Target: Na+-translocating membrane potential-generating system MpsC domain-containing protein, from Flavobacteriales.

Target sequence: MEYHKTTVKPFSAQITLGLEKGYTQEVIQKKQILQFIQTYQKELFINKNIAISASVSHCDIVFSGQIEPHLKLNFINYPKFPLEEKHLKETINNLTKALMQEFLQNRVVVEYLDETVMFEITNEIDPRIN

Starting antibody, heavy chain (H:) and light chain (L:), each numbered sequentially: VH: QVQLVQSGAEVKKPGASVKVSCKASGYTFDKYLINWVRQAPGQGLEWMGWIAPGLRRTNYAQKVQGRVTMTADTSTSTAYMDLRSLRSDDTAVYYCARGSSEPYSEDIGGMVVWGQGTTVTVSS VL: DIVMTQTPLSLSVTPGQPASISCKSSQSLVNLLGITLLYWYLQKPGQPPQLLIYEVSNRFSGVPDRFSGSGSGTDFTLKISRVEAEDVGIYYCMQQLNGTSTFGQGTKVEIK

Co-folded model of the target and the binder:
């Protein structure tokens, strides 16, 4: 048995997504999130020629005495469909915003190898404007 | 530089099968969809489906579902369209076409690079 | 399936005069990425089709600026500001929503 080795520059992104819509306590099923990602991936490939794959795991965020169910969505630079880090980050950032809109998430964190990004829905203009 | 070169014309009888080839060059074969589109004499374009060689996935038009198989050989960068149980109304020019011309900078989808076409004639 | 309807099906134009082709879809062509997946192709006599306009209004590389696309929702238009002899052929609109494609019936453009 012969093995072929393909290597790419490392990339990692982790989206931590809540399983409750906003603060309404409406529970989001894992299947709904998977189906949304599946459709999003198809559009990315067909229309943008971008192939991404996600690994999905359940987690609980424990904070201030509360236990909140979440999913972790993990992405790598898939060796068969490599992409530059800049384009991978842009793709993951856009997917995060789409997930926030679809599942009514007010705040989502994305962890990259070199930075952690938080997207928030805000009612205020940039606070640096006086 | 990007080219799709198709196999030659075929003449078939009703009930037979035809397998059209589409050899790709000038790009990374596994990164792009290959669409198949046909055009009957004097008629418009009809999409038949696509294959994603790198994902080993296909999607077929409803009209030909069950009669068509699209395959790809990555080692030769060649896509194939096999149409079975041929009828006279399958007489057409069959095209292969590649999606987006460039990743990301011209992320446009669609069918940008076309093969020269393969005439398939089905007659008794 | 999404139905794409073109009008007119045939158009005879004096050289240098404008031409306009309408394309209607049976449903919205906007995908999850916010892209309207509407394309225009020209098939010149004896040739495979060639891409003219992608995503409603963007000219593909090398397409002359006399071609313009517009539209929204389900109604789309291709305009040729001054038809030239090389513009003769059959024009198709196409949609690509949900990983499938559907062409309009085609509009034959001739010079009179």
């Amino acid at each position: 048995m012969e093995y072929h080795k393909t290597t790419v520059k490392p990339f990692s992104a982790q989206i931590t997504l809540g399983l409750e819509k906003g603060y309404t306590q409406e529970v989001i099923q894992k299947k709904q999130i998977l189906q949304f990602i599946q459709t999003y991936q198809k559009e990315l490939f067909i229309n943008k020629n971008i192939a991404i794959s996600a690994s999905v795991s359940h987690c609980d965020i424990v904070f201030s005495g509360q236990i909140e169910p979440h999913l972790k969505l993990n992405f790598i630079n898939y060796p068969k469909f490599p992409l530059e880090e800049k384009h991978l980050k842009e793709t993951i950032n856009n997917l995060t915003k789409a997930l926030m809109q679809e599942f009514l998430q007010n705040r989502v964190v994305v962890e990259y190898l070199d930075e952690t990004v938080m997207f928030e829905i805000t009612n205020e203009i940039d606070p640096r404007i006086n | 530089q990007v080219q799709l070169v198709q196999s030659g014309a075929e003449v078939k009888k009703p009930g037979a099968s035809v397998k059209v080839s589409c050899k790709a060059s000038g790009y990374t074969f596994d990164k792009y969809l290959i669409n198949w589109v046909r055009q009957a004499p004097g008629q418009g374009l009809e999409w038949m489906g696509w294959i994603a060689p790198g994902l080993r996935r296909t999607n077929y038009a409803q009209k030909v579902q069950g009669r068509v198989t699209m395959t790809a050989d990555t080692s030769t960068s060649t896509a194939y369209m096999d149409l079975r149980s041929l009828r006279s109304d399958d007489t057409a020019v069959y095209y292969c076409a590649r999606g987006s011309s460039e990743p990301y900078s011209e992320d446009i989808g669609g069918m940008v690079v076309w093969g020269q076409g393969t005439t398939v004639t089905v007659s008794s | 399936d999404i139905v794409m309807t073109q009008t007119p099906l045939s158009l005879s134009v004096t050289p240098g005069q404008p031409a306009s082709i309408s394309c209607k879809s049976s449903q919205s062509l906007v995908n999850l990425l916010g892209i309207t997946l509407l394309y225009w192709y020209l098939q010149k006599p004896g040739q495979p089709p060639q891409l003219l306009i992608y995503e409603v209004s963007n000219r593909f590389s090398g397409v002359p600026d006399r071609f313009s696309g517009s539209g929204s929702g389900t109604d789309f238009t291709l305009k040729i500001s001054r038809v030239e002899a090389e513009d003769v052929g059959i024009y198709y609109c196409m949609q690509q929503l949900n990983g499938t494609s559907t062409f309009g019936q085609g509009t034959k453009v001739e010079i009179k």

Every structure and every binding outcome described here is a computed prediction from modelled complexes of the two proteins, not a measurement.

### Round 1: H:Gly54 and H:Pro103

Two mutations come together: tyrosine in place of H:Gly54, in CDR-H2, and phenylalanine in place of H:Pro103, in CDR-H3. The glycine sits at the margin of target Lys80 and Phe81, the proline near target Asn49. Predicted affinity is far lower, so the starting design stays the reference. The model does not settle on a reliable placement, leaving the new contacts unknown. Added bulk at one or both sites may be hard to accommodate.

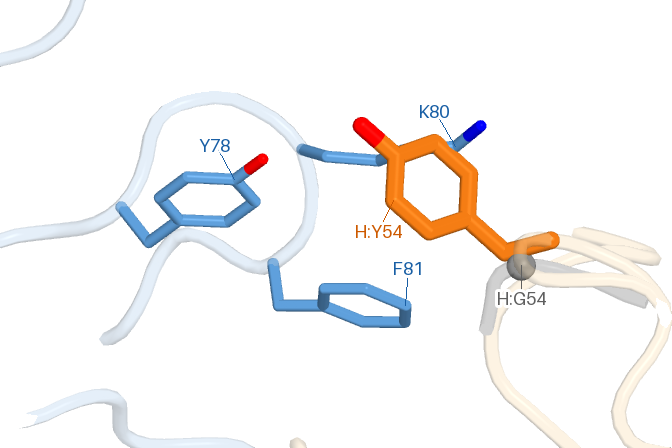
Tyrosine in place of H:Gly54, laid onto the earlier pose near target Tyr78, Lys80 and Phe81, with the old side chain gray, the new one orange and target residues blue. Throughout, dashed lines are the polar contacts of just the one model drawn; some don't hold up in repeat predictions, and the text doesn't count them.

### Round 2: L:Leu33

The mutation is aspartate in place of L:Leu33. This CDR-L1 leucine packs against target Tyr40, Glu43 and Leu44. The variant comes out far behind in the prediction, and the starting design is kept. No dependable pose emerges, but a negative charge probably suits this spot poorly, replacing a greasy side chain beside Leu44 and the acidic Glu43.

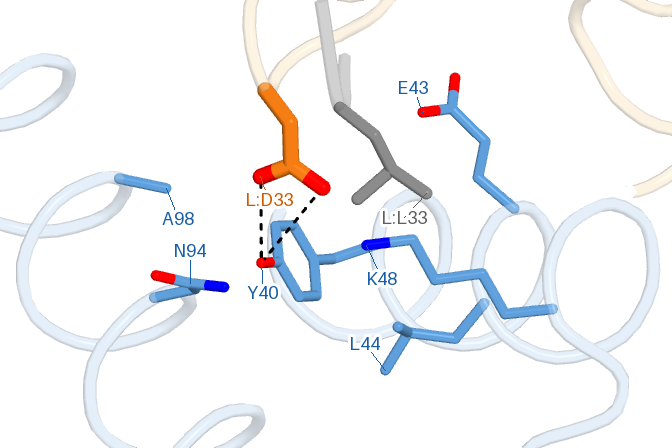
Aspartate in place of L:Leu33, with target Tyr40, Glu43, Leu44, Lys48, Asn94 and Ala98.

### Round 3: H:Leu55 and L:Leu33

Here tryptophan in place of H:Leu55 joins tyrosine in place of L:Leu33. H:Leu55, in CDR-H2, packs on target Phe45 and Phe81; L:Leu33 has the contacts described above. The pair ranks far worse in the prediction and is dropped. Again the complex is not modelled with confidence. Both new side chains are larger than leucine, so crowding is a plausible cause, though the two effects cannot be separated.

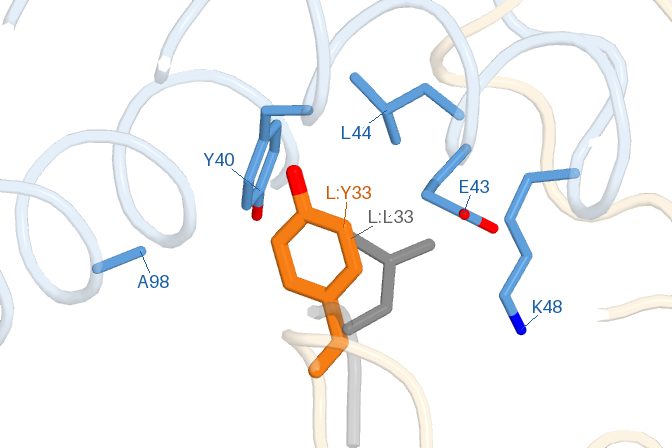
Tyrosine in place of L:Leu33, laid onto the earlier pose beside target Tyr40, Glu43, Leu44, Lys48 and Ala98.

### Round 4: H:Tyr32 and L:Asn31

This round puts phenylalanine in place of H:Tyr32 and threonine in place of L:Asn31. H:Tyr32, in CDR-H1, packs on target Asn49. L:Asn31, in CDR-L1, packs on target Glu43 and hydrogen-bonds to it. The modelled interface deteriorates severely, and the starting design remains the best so far. The new contacts cannot be read with any certainty. Losing the asparagine's amide beside Glu43 may contribute, but the tyrosine change could matter too.

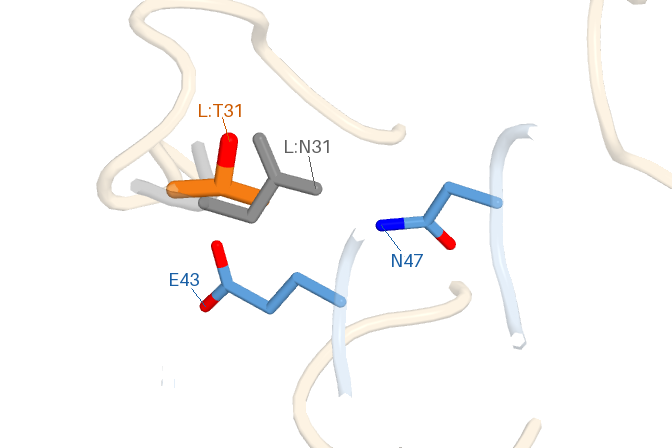
Threonine in place of L:Asn31, with target Glu43 and Asn47.

### Round 5: H:Lys31 and L:Gln96

The mutations are tyrosine in place of H:Lys31 and glutamate in place of L:Gln96. H:Lys31, in CDR-H1, makes a hydrogen bond to target Asn49 through its backbone; L:Gln96, in CDR-L3, packs on target Ile46. Predicted affinity falls by a large margin, and neither mutation is carried forward. The pose is too uncertain to show what replaces the old contacts. A charged glutamate against nonpolar Ile46 is one possible problem.

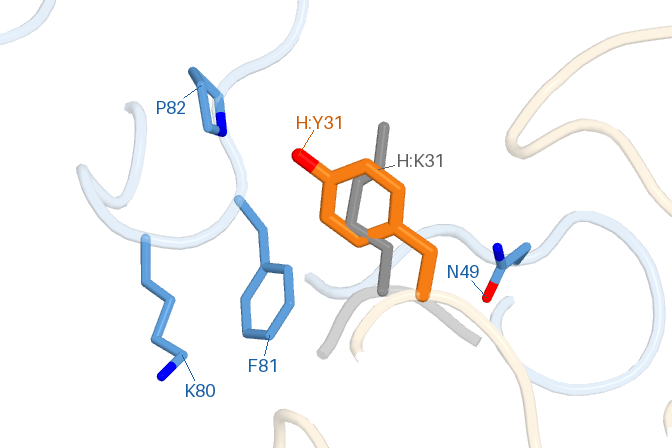
Tyrosine in place of H:Lys31, near target Asn49, Lys80, Phe81 and Pro82.

### Round 6: H:Arg57 and H:Asp107

Methionine replaces H:Arg57, in CDR-H2, and glutamine replaces H:Asp107, in CDR-H3. The arginine has no steady contact with the target, while the aspartate packs on target Lys48. The double mutant comes out ahead in the prediction and becomes the best design so far. Methionine only grazes target Lys42, and glutamine still packs on Lys48. Elsewhere in CDR-H3, the side chain of H:Ser100 now hydrogen-bonds to the backbone of target Ile46, and both it and H:Pro103 pack on Asn49; a backbone bond from H:Gly109 to Asn47 disappears. These added loop contacts may explain the gain, but neither mutation can claim it alone.

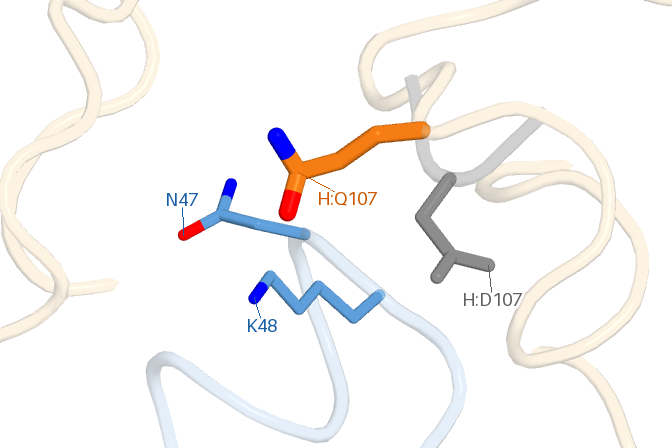
Glutamine in place of H:Asp107, with target Asn47 and Lys48.

### Round 7: H:Lys31

Tyrosine in place of H:Lys31 is now tried alone on the improved design, where the lysine's backbone still bonds to target Asn49. The variant ranks worse in the prediction, and lysine is retained. Tyrosine keeps the backbone bond and adds packing on target Phe81 and Pro82, yet the CDR-H3 contacts of H:Ser100 and H:Pro103 gained in the previous round vanish. The cost of that loss may exceed the benefit of the new aromatic packing.

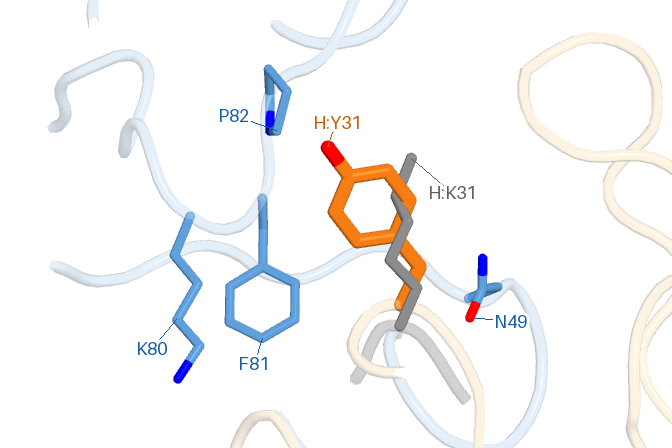
Tyrosine in place of H:Lys31, with target Asn49, Lys80, Phe81 and Pro82.

### Round 8: H:Lys31, H:Leu55 and H:Gly99

Three mutations are combined: tyrosine in place of H:Lys31, phenylalanine in place of H:Leu55 and arginine in place of H:Gly99. The lysine bonds to target Asn49 through its backbone, the leucine packs on target Phe45 and Phe81, and the CDR-H3 glycine has no steady contact. The modelled interface deteriorates, so the best design is unchanged. Tyrosine packs on Phe81 and its side chain bonds to the backbone of Lys80; phenylalanine keeps both leucine contacts; arginine packs on Ile46. Against this, H:Asp30 loses its salt bridge with Lys80, a likely penalty, though the three mutations cannot be ranked individually.

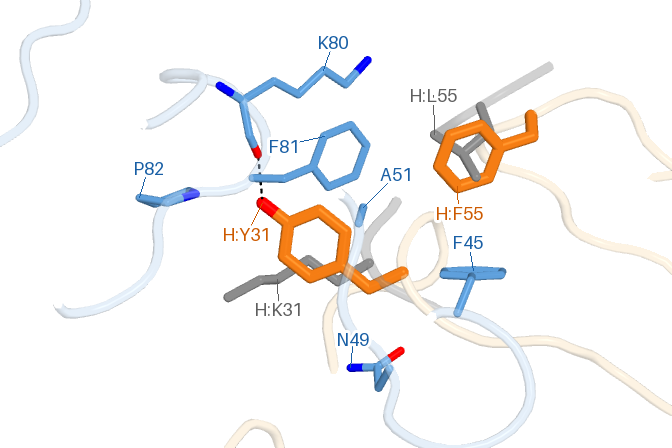
Tyrosine in place of H:Lys31 and phenylalanine in place of H:Leu55, with target Phe45, Asn49, Ala51, Lys80, Phe81 and Pro82.

### Round 9: L:Ile35

The single mutation is aspartate in place of L:Ile35, a CDR-L1 residue that packs on target Lys48. Predicted affinity is higher, and the aspartate is carried forward. It forms a salt bridge with Lys48. Opposite charges probably make better use of this lysine than a purely nonpolar side chain does.

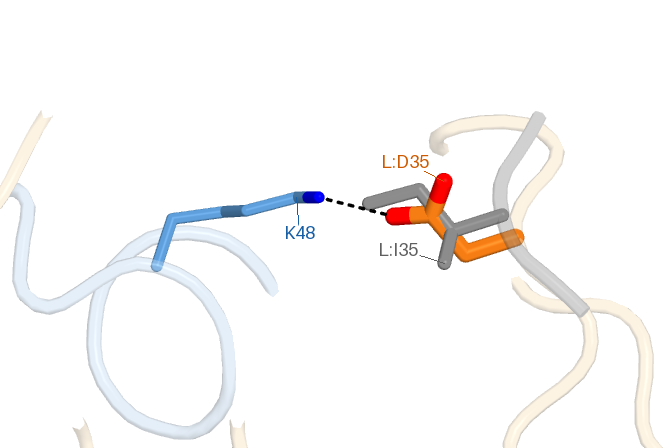
Aspartate in place of L:Ile35, with target Lys48.

### Round 10: L:Gly99

Phenylalanine takes the place of L:Gly99, in CDR-L3, which lies at the edge of target Glu43 and Ile46. The prediction is essentially level with the best design so far, which therefore stands. Phenylalanine packs on target Lys42, Glu43 and Ile46, and L:Gln96 gains a hydrogen bond to Asn47. However, L:Gln96 no longer packs on Ile46, and H:Leu33 and H:Ala52 lose their packing on Phe45. The gains and losses may simply offset each other.

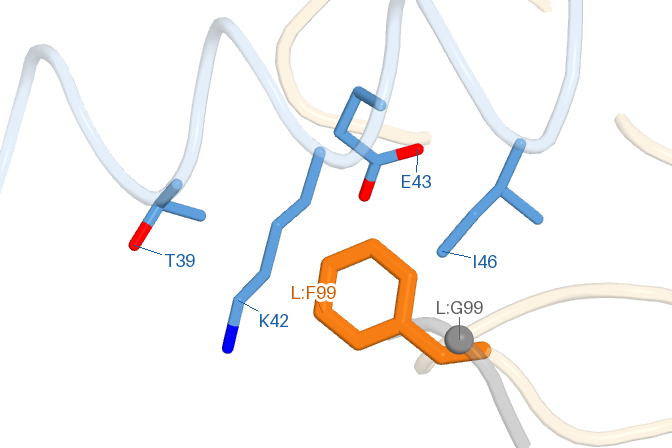
Phenylalanine in place of L:Gly99, with target Thr39, Lys42, Glu43 and Ile46.

### Round 11: L:Leu32

Arginine is placed at L:Leu32, a CDR-L1 position where leucine packs on target Phe36, Thr39 and Tyr40. The variant falls far behind in the prediction, and leucine is kept. Arginine still packs on Phe36 and Thr39, and its backbone bonds to Glu43, but packing on Tyr40 is gone, as are several CDR-H3 contacts. A long, charged side chain is probably a poor substitute for leucine on this partly aromatic surface.

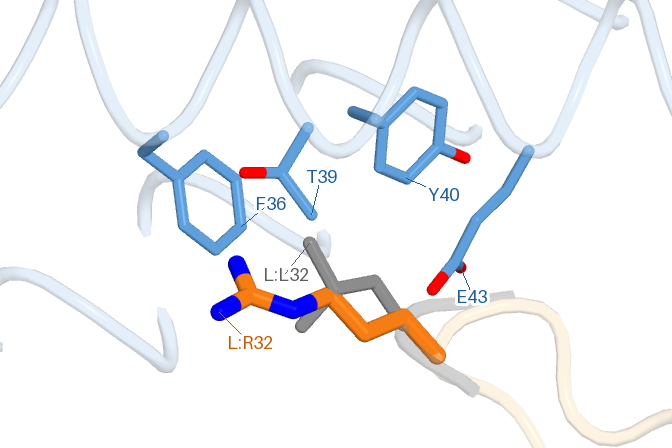
Arginine in place of L:Leu32, with target Phe36, Thr39, Tyr40 and Glu43.

### Round 12: H:Ser101 and L:Gly99

Glycine in place of H:Ser101, in CDR-H3, accompanies phenylalanine in place of L:Gly99. The serine makes a backbone hydrogen bond to target Asn49; L:Gly99 again sits beside Glu43 and Ile46. The predicted ranking hardly moves, and neither mutation is adopted. Phenylalanine repeats its packing on Lys42, Glu43 and Ile46, while the new glycine is left with only marginal contact with Asn49. Packing is also lost at H:Ala52, H:Leu55 and L:Gln96, so a balance of gains and losses is again plausible.

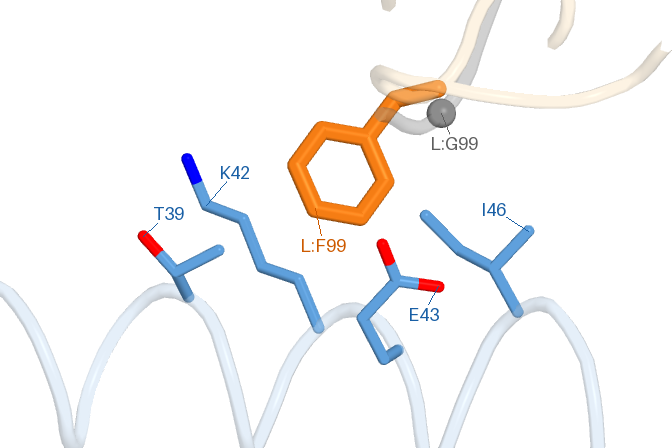
Phenylalanine in place of L:Gly99, with target Thr39, Lys42, Glu43 and Ile46.

### Round 13: H:Ser100

Asparagine replaces H:Ser100, in CDR-H3. The serine packs on target Asn49 and its side chain bonds to the backbone of Ile46. Predicted affinity is about the same, and the best design does not change. Asparagine has no steady target contact, but neighbouring H:Ser101 now packs on Lys48 and its side chain bonds to the backbone of Asn47. That neighbour may compensate for what position 100 loses.

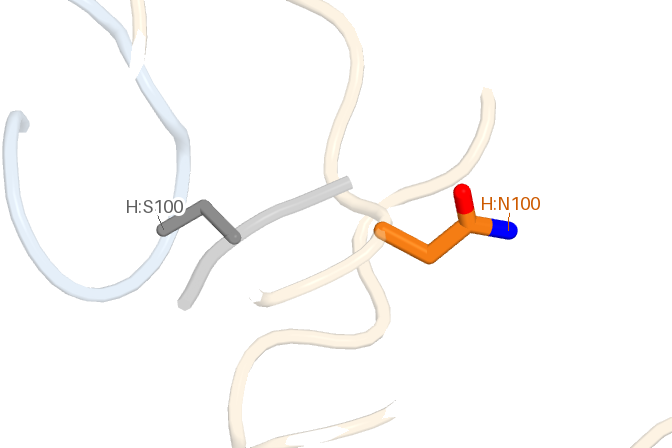
Asparagine in place of H:Ser100, with the old binder laid onto the new pose and no target residue close enough to be drawn.

### Round 14: H:Leu55, H:Ser100 and L:Leu32

Isoleucine replaces H:Leu55, glutamine replaces H:Ser100, and valine replaces L:Leu32. The old residues pack on target Phe45 and Phe81, on Asn49, and on Phe36, Thr39 and Tyr40, respectively; H:Ser100 also bonds to the backbone of Ile46. The modelled interface improves, and all three mutations enter the new best design. Isoleucine preserves its predecessor's contacts, and valine does too while also packing on Glu43. Glutamine touches nothing steadily, but H:Ser101 again reaches Asn47 and Lys48. Compact nonpolar side chains appear compatible with both packing sites, although the gain belongs to the trio, and the salt bridge from H:Asp30 to Lys80 is lost.

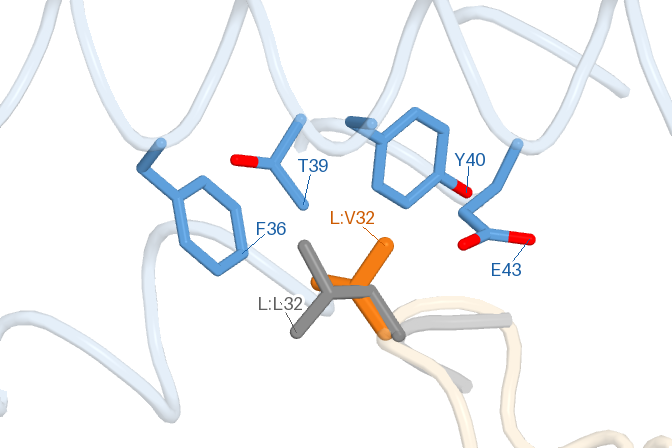
Valine in place of L:Leu32, with target Phe36, Thr39, Tyr40 and Glu43.

### Round 15: H:Gly109 and L:Leu33

Lysine in place of H:Gly109, in CDR-H3, is paired with tyrosine in place of L:Leu33. The glycine lies at the margin of target Asn47; the leucine now packs on Tyr40, Glu43, Leu44 and Lys48. The pair comes out far behind in the prediction and is set aside. With no trustworthy pose, the new contacts stay unknown. Both replacements add bulk, which may disturb a close fit, but their shares cannot be divided.

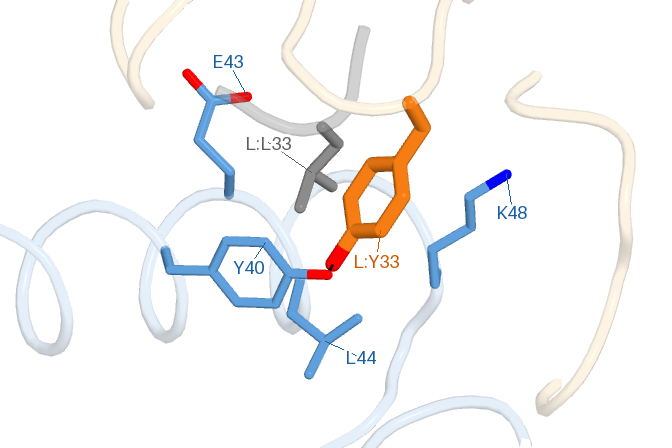
Tyrosine in place of L:Leu33, with target Tyr40, Glu43, Leu44 and Lys48.

### Round 16: L:Asn31

Aspartate replaces L:Asn31, which packs on target Glu43 and hydrogen-bonds to it. Predicted affinity is far lower, and asparagine stays. The aspartate still packs on Glu43, but the hydrogen bond is gone and two negative charges now lie close together. Their repulsion is the likely reason for the drop, even though H:Leu33 regains packing on Phe45.

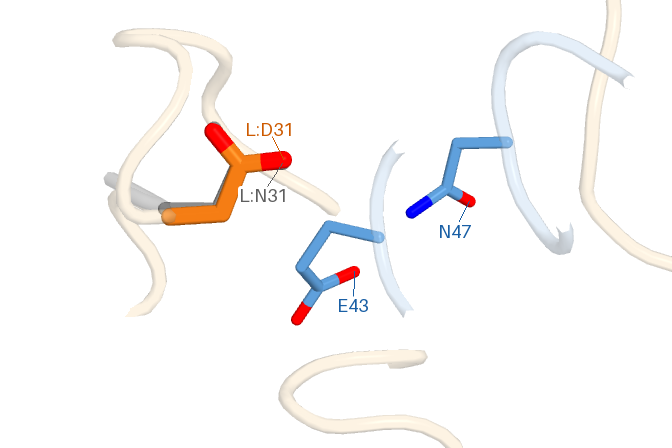
Aspartate in place of L:Asn31, with target Glu43 and Asn47.

### Round 17: L:Val32

Glutamine replaces L:Val32, which packs on target Phe36, Thr39, Tyr40 and Glu43. The variant ranks far worse in the prediction, so valine is kept. Glutamine retains the first three packing contacts and its side chain bonds to the backbone of Tyr40, but packing on Glu43 disappears. The new hydrogen bond probably does not repay the cost of putting a polar side chain in this packed site.

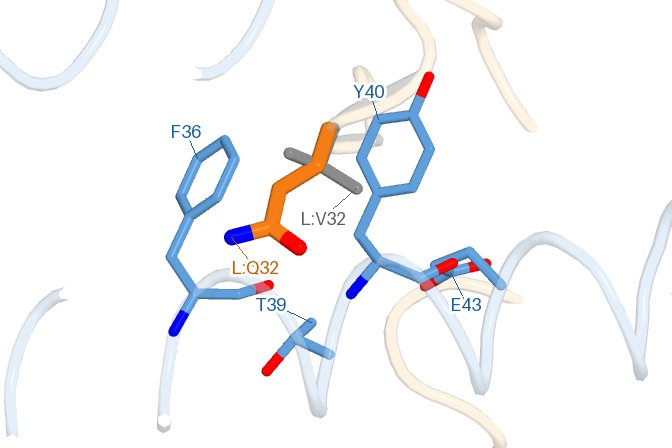
Glutamine in place of L:Val32, with target Phe36, Thr39, Tyr40 and Glu43.

### The overall best design

The best design overall is the one reached in Round 14. Its predicted affinity is far higher than the starting antibody's, though confidence in the modelled interface is only moderate.

Final antibody, heavy and light chains: VH: QVQLVQSGAEVKKPGASVKVSCKASGYTFDKYLINWVRQAPGQGLEWMGWIAPGIRMTNYAQKVQGRVTMTADTSTSTAYMDLRSLRSDDTAVYYCARGQSEPYSEQIGGMVVWGQGTTVTVSS VL: DIVMTQTPLSLSVTPGQPASISCKSSQSLVNVLGDTLLYWYLQKPGQPPQLLIYEVSNRFSGVPDRFSGSGSGTDFTLKISRVEAEDVGIYYCMQQLNGTSTFGQGTKVEIK

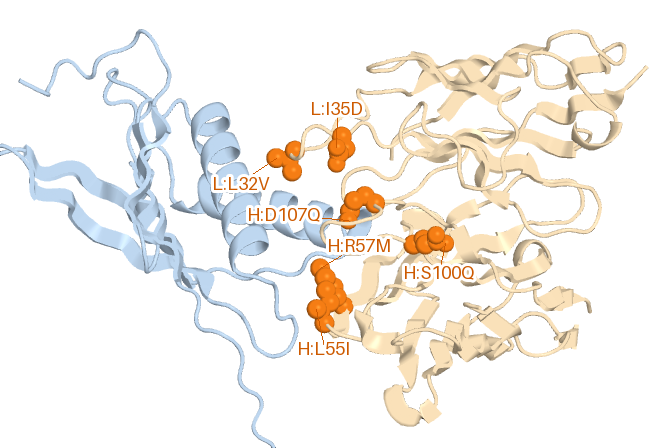
The whole final complex, with the target pale blue, the binder pale orange and the side chains that differ from the start shown as orange spheres.

### What this target wants from a binder

The predictions favor a CDR-L1 loop matched closely to the target's helical surface. Position L:32 wants a modest nonpolar side chain against Phe36, Thr39 and Tyr40: leucine serves, valine is present in the best design, and arginine and glutamine both cost heavily. L:33 favors leucine; aspartate is strongly disfavored, and tyrosine fails in both combinations tried, though never tested alone.

Charge matters nearby. L:31 favors asparagine beside Glu43, where aspartate brings like charges together. L:35 favors aspartate, which pairs with Lys48. A negative charge therefore helps or harms according to which target residue it meets.

On the heavy chain, H:55 packs on Phe45 and Phe81. Isoleucine belongs to a successful combination, while tryptophan and phenylalanine appear only in losing ones, so a preference for compact aliphatic side chains is suggestive rather than settled. H:Leu33, H:Trp50 and H:Ala52 extend this nonpolar contact across Phe45 and Ile46, but were never varied.

In CDR-H3, H:Tyr104 reaches Ile50, Leu83, His87 and Thr91, also without being tested. H:107 accepts glutamine against Lys48, and H:100 tolerates polar replacements when H:Ser101 takes over contacts. At H:31, lysine is favored over tyrosine, whose extra packing does not bring a better prediction. Adding contact is not enough: the predictions favor additions that leave the surrounding interface intact.